# Nanobody variants against Shewanella TusB

The target was the sulfurtransferase complex subunit TusB from Shewanella.

Target sequence: MILHTIQTSPAKGNRLALCLRFMREQDSLLLLGDGINSLLSPQIKQQLSNTTLYLLQDDVNARGLANALMQYDMISYEDFVALTISHNKVINW

Starting nanobody (both chains numbered sequentially): QVQLVESGGGLVQAGGSLRLSCVVSGSHFSLYVIGWYRQAPGKQRELVAAIRSQSRTDYVDSVKGRFTISKDNAKKTVYLQMNSLKPEDTADYFCNLNYPGRPDLDVWGQGTQVTVSS

Predicted starting complex, target first:
């Protein structure tokens, strides 16, 4: 069970596409930093529509996107630490 | 300690609707995998629906299109909206909490009875 993280904008490459090809059904994806901006694309929203997905709350707030992304799971840093403990491995993309 | 409290069960006519609620105590609610299970008399408990995150839900085939699982992270509550109810949906409905990678965190509620009359 792997926790995948993406903190770079989709405009800077195909990291999300590669990540989704490696993700297994039990894995989780965390978007943080500029990775939050990925969800402004309807195409990426659809690609993530059946994914265990978390957003780092502080990074959503820093970008003023809390209302736009309110339907997603926003998590604290404490929750992020809990995710790293509950997963066997973390892959930063 | 994490605890689950179900509510919303009752008697309803076939074709009717009910909404079950599962209120969860716990500090990492957004991370919990929460499912609804049901058990009819003389039968084994079966999964009905599960929510791993707002963007990941799973359903048993017999309820697809009729039941919807959802959650409200602010209220620490998981819902099961049951539409187009059939007599075969009659069962005790149980909320279950699982935390991935923590098999010791497998918590059950007390159950709520749903009875669908023909």
């Amino acid at each position: 069970m792997i926790l995948h993280t993406i903190q770079t904008s989709p405009a800077k490459g195909n990291r999300l596409a590669l990540c989704l090809r490696f993700m297994r059904e039990q894995d989780s994806l965390l978007l943080l930093g500029d990775g939050i901006n990925s969800l402004l694309s309807p195409q990426i929203k659809q690609q993530l529509s059946n994914t265990t997905l978390y957003l780092l709350q502080d990074d959503v707030n820093a970008r003023g996107l809390a209302n736009a992304l309110m339907q997603y799971d926003m998590i604290s840093y404490e929750d992020f630490v809990a995710l790293t403990i509950s997963h066997n491995k973390v892959i930063n993309w | 300690q994490v605890q689950l409290v179900e509510s919303g069960g009752g008697l309803v006519q076939a074709g009717g609707s009910l909404r079950l609620s599962c209120v969860v105590s716990g500090s990492h609610f957004s991370l919990y995998v929460i499912g609804w299970y049901r058990q009819a008399p003389g039968k084994q408990r079966e999964l009905v629906a599960a929510i791993r995150s707002q963007s990941r839900t799973d359903y048993v085939d017999s309820v697809k299109g009729r039941f919807t699982i959802s959650k409200d992270n602010a209220k620490k509550t998981v819902y099961l909206q049951m539409n187009s109810l059939k007599p075969e949906d009659t069962a005790d409905y149980f909320c279950n909490l699982n935390y991935p990678g923590r098999p010791d965190l497998d918590v059950w509620g007390q159950g709520t009875q749903v009875t669908v009359s023909s």

No binder was made or tested; all structures and binding effects are predictions.

## S53T, R56Q

S53T with R56Q sharply lowered predicted binding relative to the starting design, and no reliable pose emerged. In CDR2, S53 had hydrogen-bonded to the target's L53 backbone, and R56 had formed a salt bridge with target E25. Neutral glutamine cannot keep that charge pairing, which may have contributed.

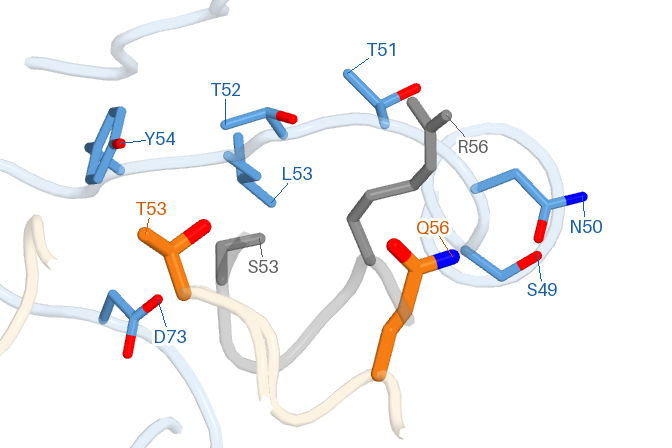
S53T and R56Q near target T51, T52 and L53, with old side chains gray, new ones orange and target residues blue. Throughout, dashed lines are the polar contacts of just the one model drawn; the text follows the consensus of the predictions, so the two can differ.

## H28R, S30G, L31K, S55F

These mutations greatly weakened predicted binding and left the pose uncertain. In CDR1, H28 had hydrogen-bonded to target D79, and L31 had rested against target Y54, D79 and L83, a partly nonpolar patch that may not suit lysine. S55F removed a CDR2 hydroxyl near the target's T51 backbone, while S30 had made only marginal contact.

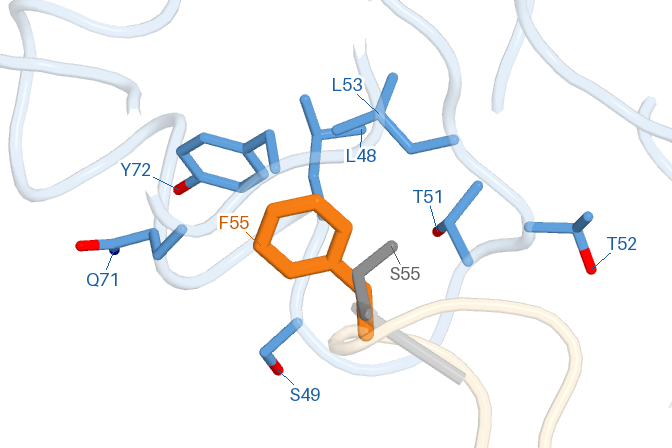
S55F, overlaid on the earlier pose, near target T51, Q71 and Y72.

## R52K, S53N, Y99D, P100R

Modelling this variant suggested better binding, and it became the current lead. The pose shifted. In CDR2, N53 kept the bond to the target's L53 backbone and added one to target D73, as an amide's several bonding groups allow. In CDR3, P100 had touched only target M1, whereas the longer R100 hydrogen-bonded to target S28, Y54 and the Q26 and S86 backbones.

D99 gave up the tyrosine's contacts with target A82 and S86, and K52 made no lasting contact. The new hydrogen bonds plausibly explained the gain, although no mutation was isolated.

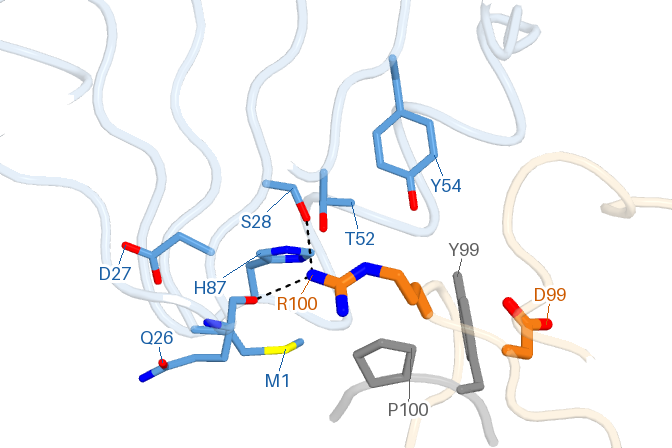
P100R and Y99D near target Q26, S28, T52 and Y54.

## S27G, L31Y, R56Q, R102W

With these mutations, predicted binding fell far below that of the current lead, and the binder could not be placed reliably. Tyrosine may have been too large for the site of L31 beside target Y54 and L83. R56Q shortened a side chain that had bonded to the target's N50 and T51 backbones. S27 and R102 had made little or no contact.

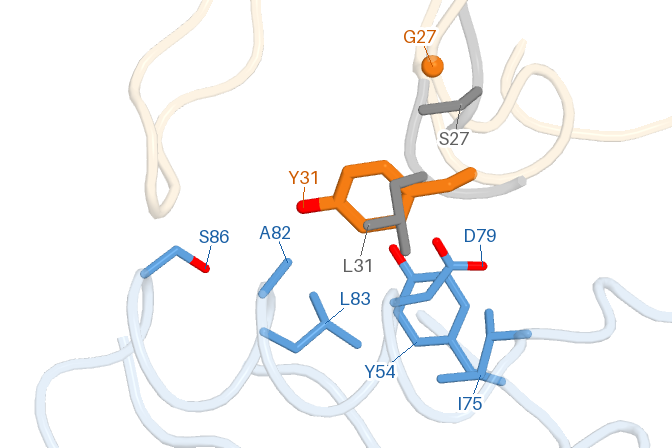
L31Y and S27G, overlaid on the earlier pose, near target Y54, D79 and L83.

## S30A, S55N, D99L

In the modelled complex, this variant bound more favorably and became the current lead. A30 lost the serine's hydrogen bond to the target's M74 backbone, N55 only grazed target Q71, and L99 made no persistent contact. Binder H28 regained packing against target A82, while binder R100 gained target M1 but lost T52, Y54 and S86. These exchanges did not clearly explain the improvement.

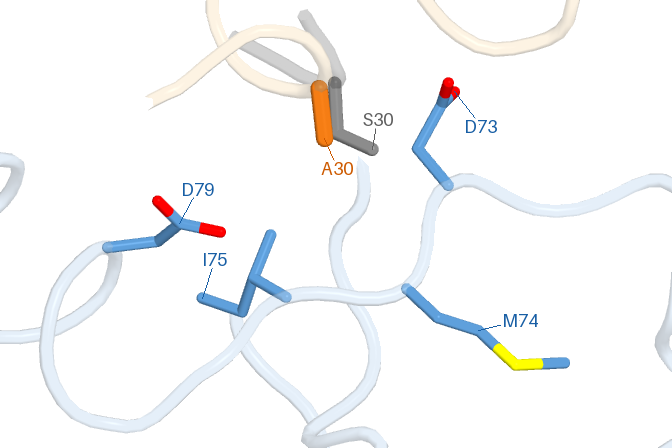
S30A near target D73, M74, I75 and D79.

## S27F, R100G

This pair produced a large drop in predicted binding, with no dependable pose. R100 had hydrogen-bonded to target S28 and the Q26 backbone, and glycine has no side chain to reach either. S27F added a bulky ring where CDR1 had only brushed target E78, so either mutation could have been responsible.

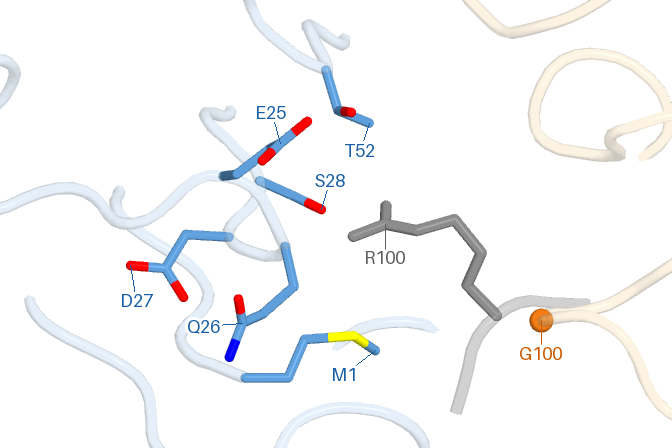
R100G, overlaid on the earlier pose, near target M1, Q26 and S28.

## S27I, N53D, R102L

These mutations severely weakened computed binding and left the pose unresolved. Aspartate resembles asparagine in shape, but at binder position 53 it would lack the amide hydrogen-bond donor and bring a negative charge close to target D73. Repulsion was therefore a plausible cause. S27 and R102 had lain at the fringe, near target E78 and S86 respectively.

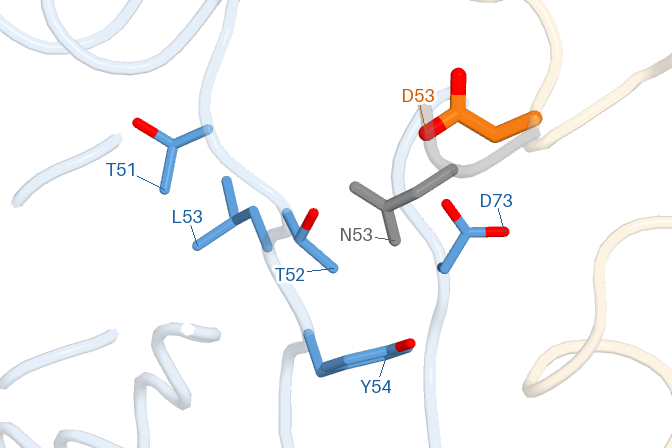
N53D, overlaid on the earlier pose, near target T52, L53 and D73.

## H28Y, A30L, N53W, G101A

Modelling suggested much poorer binding for this variant and gave no reliable pose. All four mutations enlarged a side chain. Tryptophan replaced the compact N53 amide between target L53 and D73, and tyrosine replaced the H28 ring that had bonded to target D79. A30 and G101 had made only light contact. Crowding may have contributed.

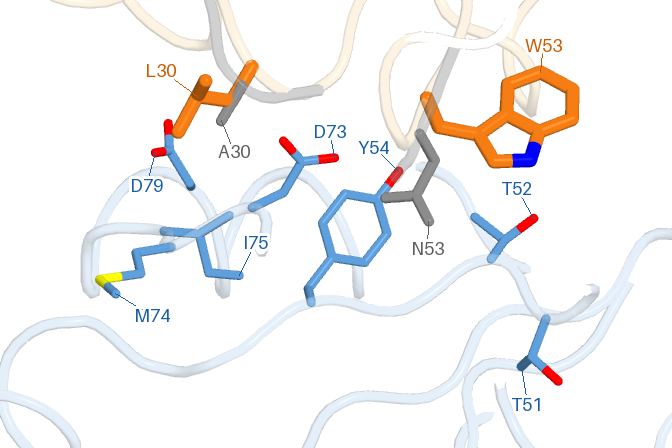
N53W and A30L near target T52, Y54, D73 and M74.

## V33T, N98R

With V33T and N98R, predicted binding moved upward, and the variant became the current lead. Neither CDR1 position 33 nor CDR3 position 98 made sustained target contact before or after mutation. Binder R100 traded packing on target M1 for target T52. An indirect effect on loop shape was possible, but the contacts did not establish a cause.

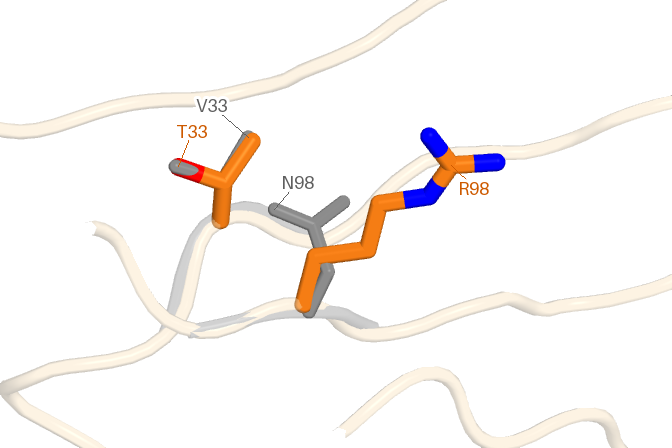
V33T and N98R, with no target residue close enough to be drawn.

## H28G, N53T, L99R, R100P

In the model, this variant bound far less favorably than the current lead and had no settled pose. It replaced three hydrogen-bonding side chains at once: H28 at target D79, N53 at target L53 and D73, and R100 at target Q26 and S28. Altering all three loops may have left too few anchors. L99 had made no stable contact.

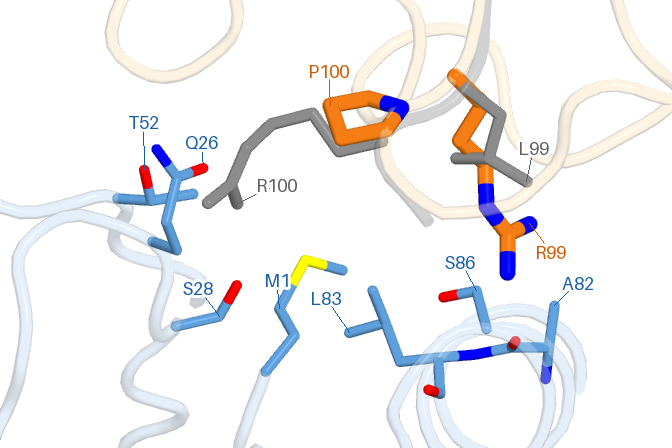
R100P and L99R, overlaid on the earlier pose, near target Q26, S28 and S86.

## H28G, N53T, R56K

Predicted binding dropped steeply with this combination, and the pose was again uncertain. Retaining R100 was thus not enough when the histidine at target D79 and the asparagine at target D73 were replaced alongside R56. Lysine preserved the charge of R56, but not the guanidinium group available for bonding to the target's T51 backbone.

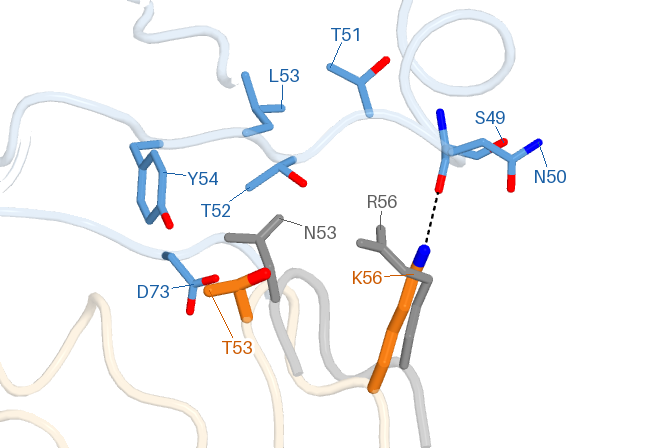
N53T and R56K near target T51, L53 and D73.

## L31P, N53L

L31P with N53L greatly weakened predicted binding. P31 still touched target D79 and L83 but lost Y54. The leucine at binder position 53 packed against target T52, Y54 and D73 without either of the asparagine's hydrogen bonds. Binder H28 moved from target E78, D79 and A82 to Q57 and S76, while binder S27 bonded to target D79. The new contacts apparently did not compensate for those lost.

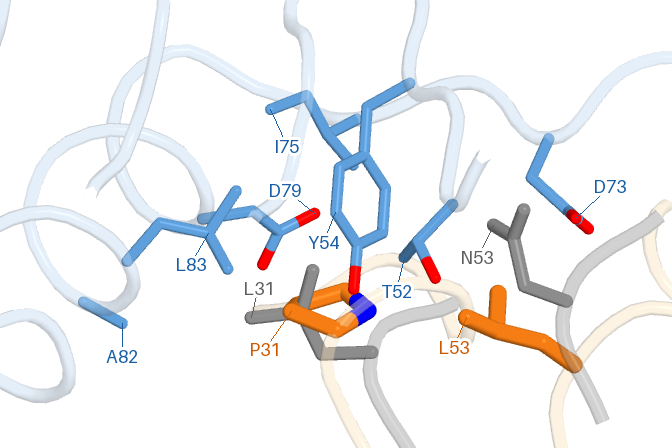
N53L and L31P near target T52, Y54, D73 and L83.

## H28G, L31I, N53T, R100P

Modelling suggested poorer binding, although the decline was moderate and a pose was retained. G28 bonded to target D79 through its backbone. I31 kept the leucine's packing partners and added target I75 and a backbone bond to target Y54. T53 kept the bond to the target's L53 backbone but lost the one to D73, and P100 exchanged the arginine's contacts for a backbone bond to target S86.

Unlike the earlier variants containing H28G and N53T, this one carried I31, whose broad packing may have limited the loss.

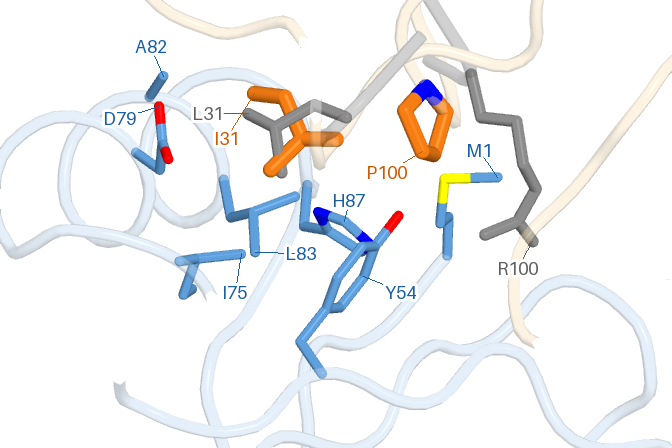
L31I and R100P near target M1, Y54, I75 and L83.

## L31V, L99I

With this pair, predicted binding moved far downward. V31, one carbon shorter than leucine, still packed against target Y54 and L83 but no longer against D79. I99 only skimmed target S86, and binder R100 regained target M1. Incomplete filling of the CDR1 site was one possible cause, but these small contact changes did not fully explain so large a loss.

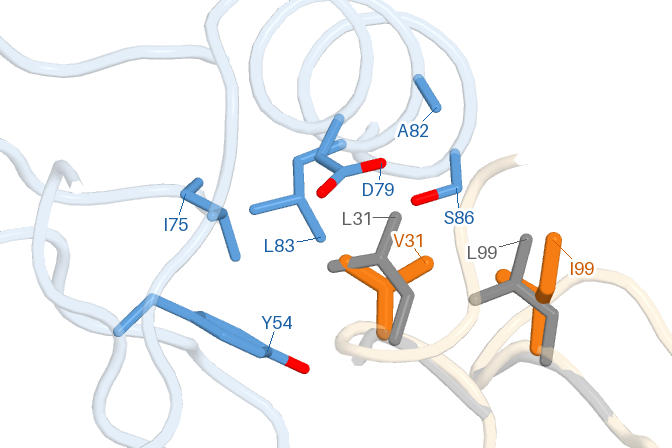
L31V and L99I near target Y54, D79, L83 and S86.

## R56N, R100H, G101L

In the model, this variant bound much less favorably and lacked a credible pose. Both arginines gave way to shorter side chains, which might not reach the target's T51 backbone from position 56 or target Q26 and S28 from position 100. G101L also added bulk and reduced CDR3 flexibility near target M1 and S86.

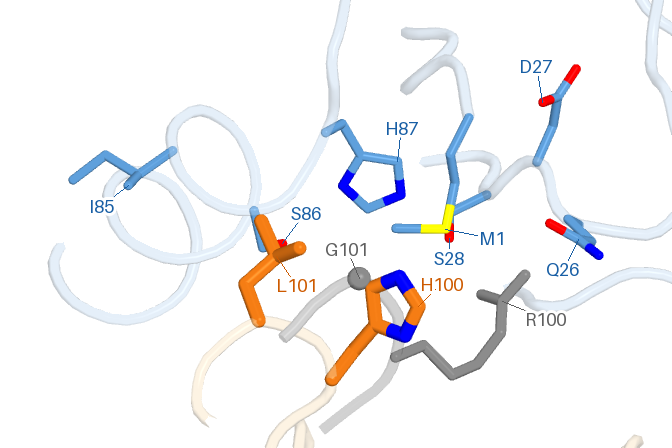
R100H and G101L near target M1, Q26, S28 and S86.

## H28M, N53I, Q54R, N55G

These mutations caused a large decline in predicted binding, and no pose could be trusted. Binder Q54 had hydrogen-bonded to the target's L48 and T51 backbones while packing against target S49, L53 and Y72, a site that arginine might not fit. H28M and N53I removed polar groups facing target D79 and D73. N55 had been peripheral.

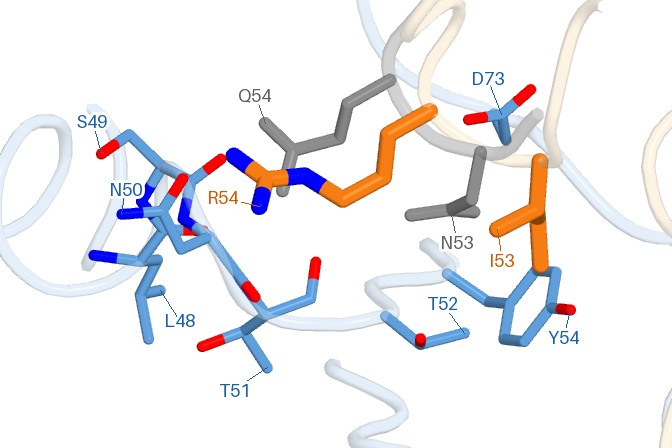
Q54R and N53I, overlaid on the earlier pose, near target L48, S49, T51 and D73.

## L99D, R102G

L99D with R102G moderately weakened predicted binding. Position 99 had no persistent target contact with either side chain, and G102 lost only a glancing contact with target S86, so contacts explained little. The result agreed with the earlier gain that included D99L, but neither variant isolated that position.

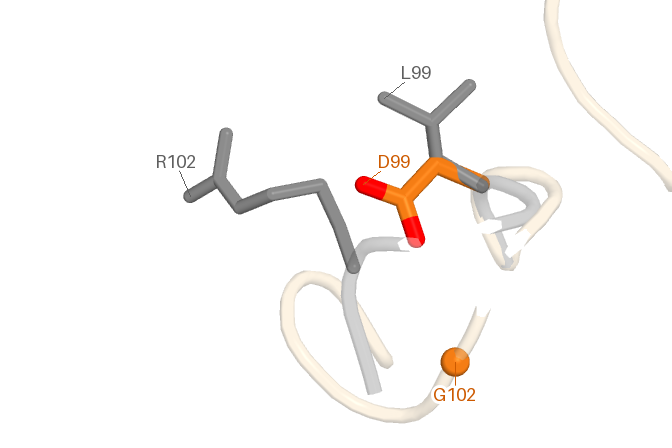
R102G and L99D, with the old binder overlaid on the new pose and no target residue close enough to be drawn.

## L31Y, N53L, L99Y

Modelling suggested far poorer binding, with the binder's placement uncertain. As in the earlier L31Y variant, a large ring may have crowded target Y54 and L83. N53L removed the amide that had bonded to target D73 and the L53 backbone. L99Y restored the starting tyrosine at a position that had no lasting contact in the current lead.

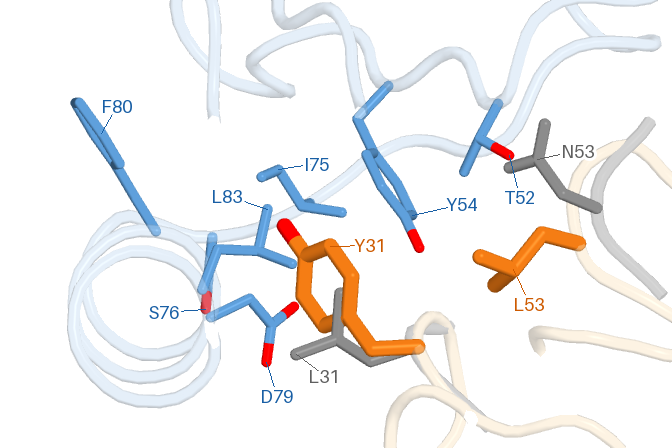
L31Y and N53L, overlaid on the earlier pose, near target T52, Y54, D79 and L83.

## H28G, N53T, R100E, D106E

With these mutations, predicted binding fell far below that of the current lead, and no reliable pose was found. H28G and N53T again replaced the side chains bonded to target D79 and D73. R100E reversed a charge, and glutamate could not donate a hydrogen bond to the target's Q26 backbone. D106 had made no sustained contact.

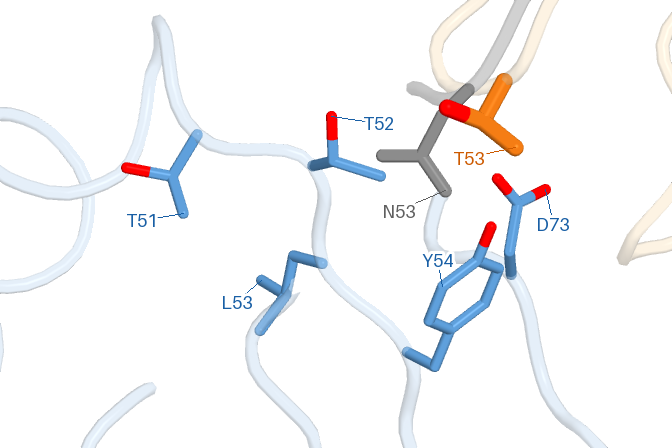
N53T near target T52, L53 and D73.

## Final design and target preferences

The best design was the lead obtained with V33T and N98R. It carried S30A, V33T, R52K, S53N, S55N, N98R, Y99L and P100R, had a confidently modelled interface, and was predicted to bind far better than the starting nanobody.

Final sequence: QVQLVESGGGLVQAGGSLRLSCVVSGSHFALYTIGWYRQAPGKQRELVAAIKNQNRTDYVDSVKGRFTISKDNAKKTVYLQMNSLKPEDTADYFCNLRLRGRPDLDVWGQGTQVTVSS

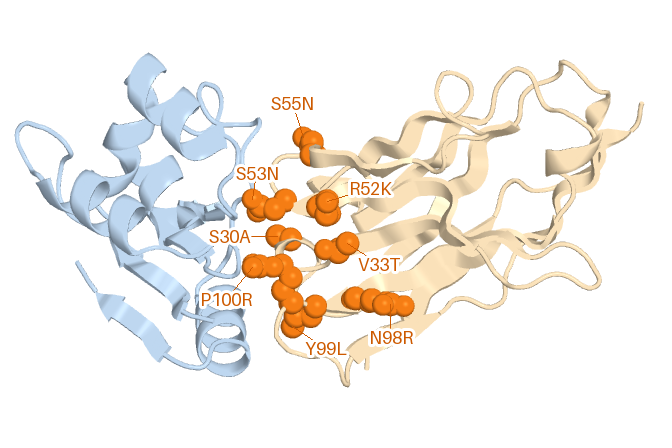
The final complex, with the target pale blue, the binder pale orange and side chains that differ from the start as orange spheres.

Because mutations were always combined, preferences at single positions remain inferences. In CDR1, the predictions favored H28, hydrogen-bonded to target D79 and packed against E78 and A82, together with leucine at position 31 against target Y54, D79 and L83. Isoleucine preserved that packing, although within a variant predicted to bind less well.

In CDR2, the predictions favored neutral amides at positions 53 and 54, with N53 bonding to target D73 and the L53 backbone, and Q54 to the target's L48 and T51 backbones. Long, positively charged side chains completed the interface: R56 at the target's T51 backbone, framework K71 in a salt bridge with target D73, and CDR3 R100 at target Q26, S28 and T52.

The predictions disfavored variants with smaller, aromatic or charged residues at binder position 31, acidic or hydrophobic residues at position 53, or replacements for H28, R56 or R100. Overall, they favored hydrogen-bond donors facing the target's aspartates and exposed backbone, supported by a medium-sized aliphatic side chain beside target Y54 and L83.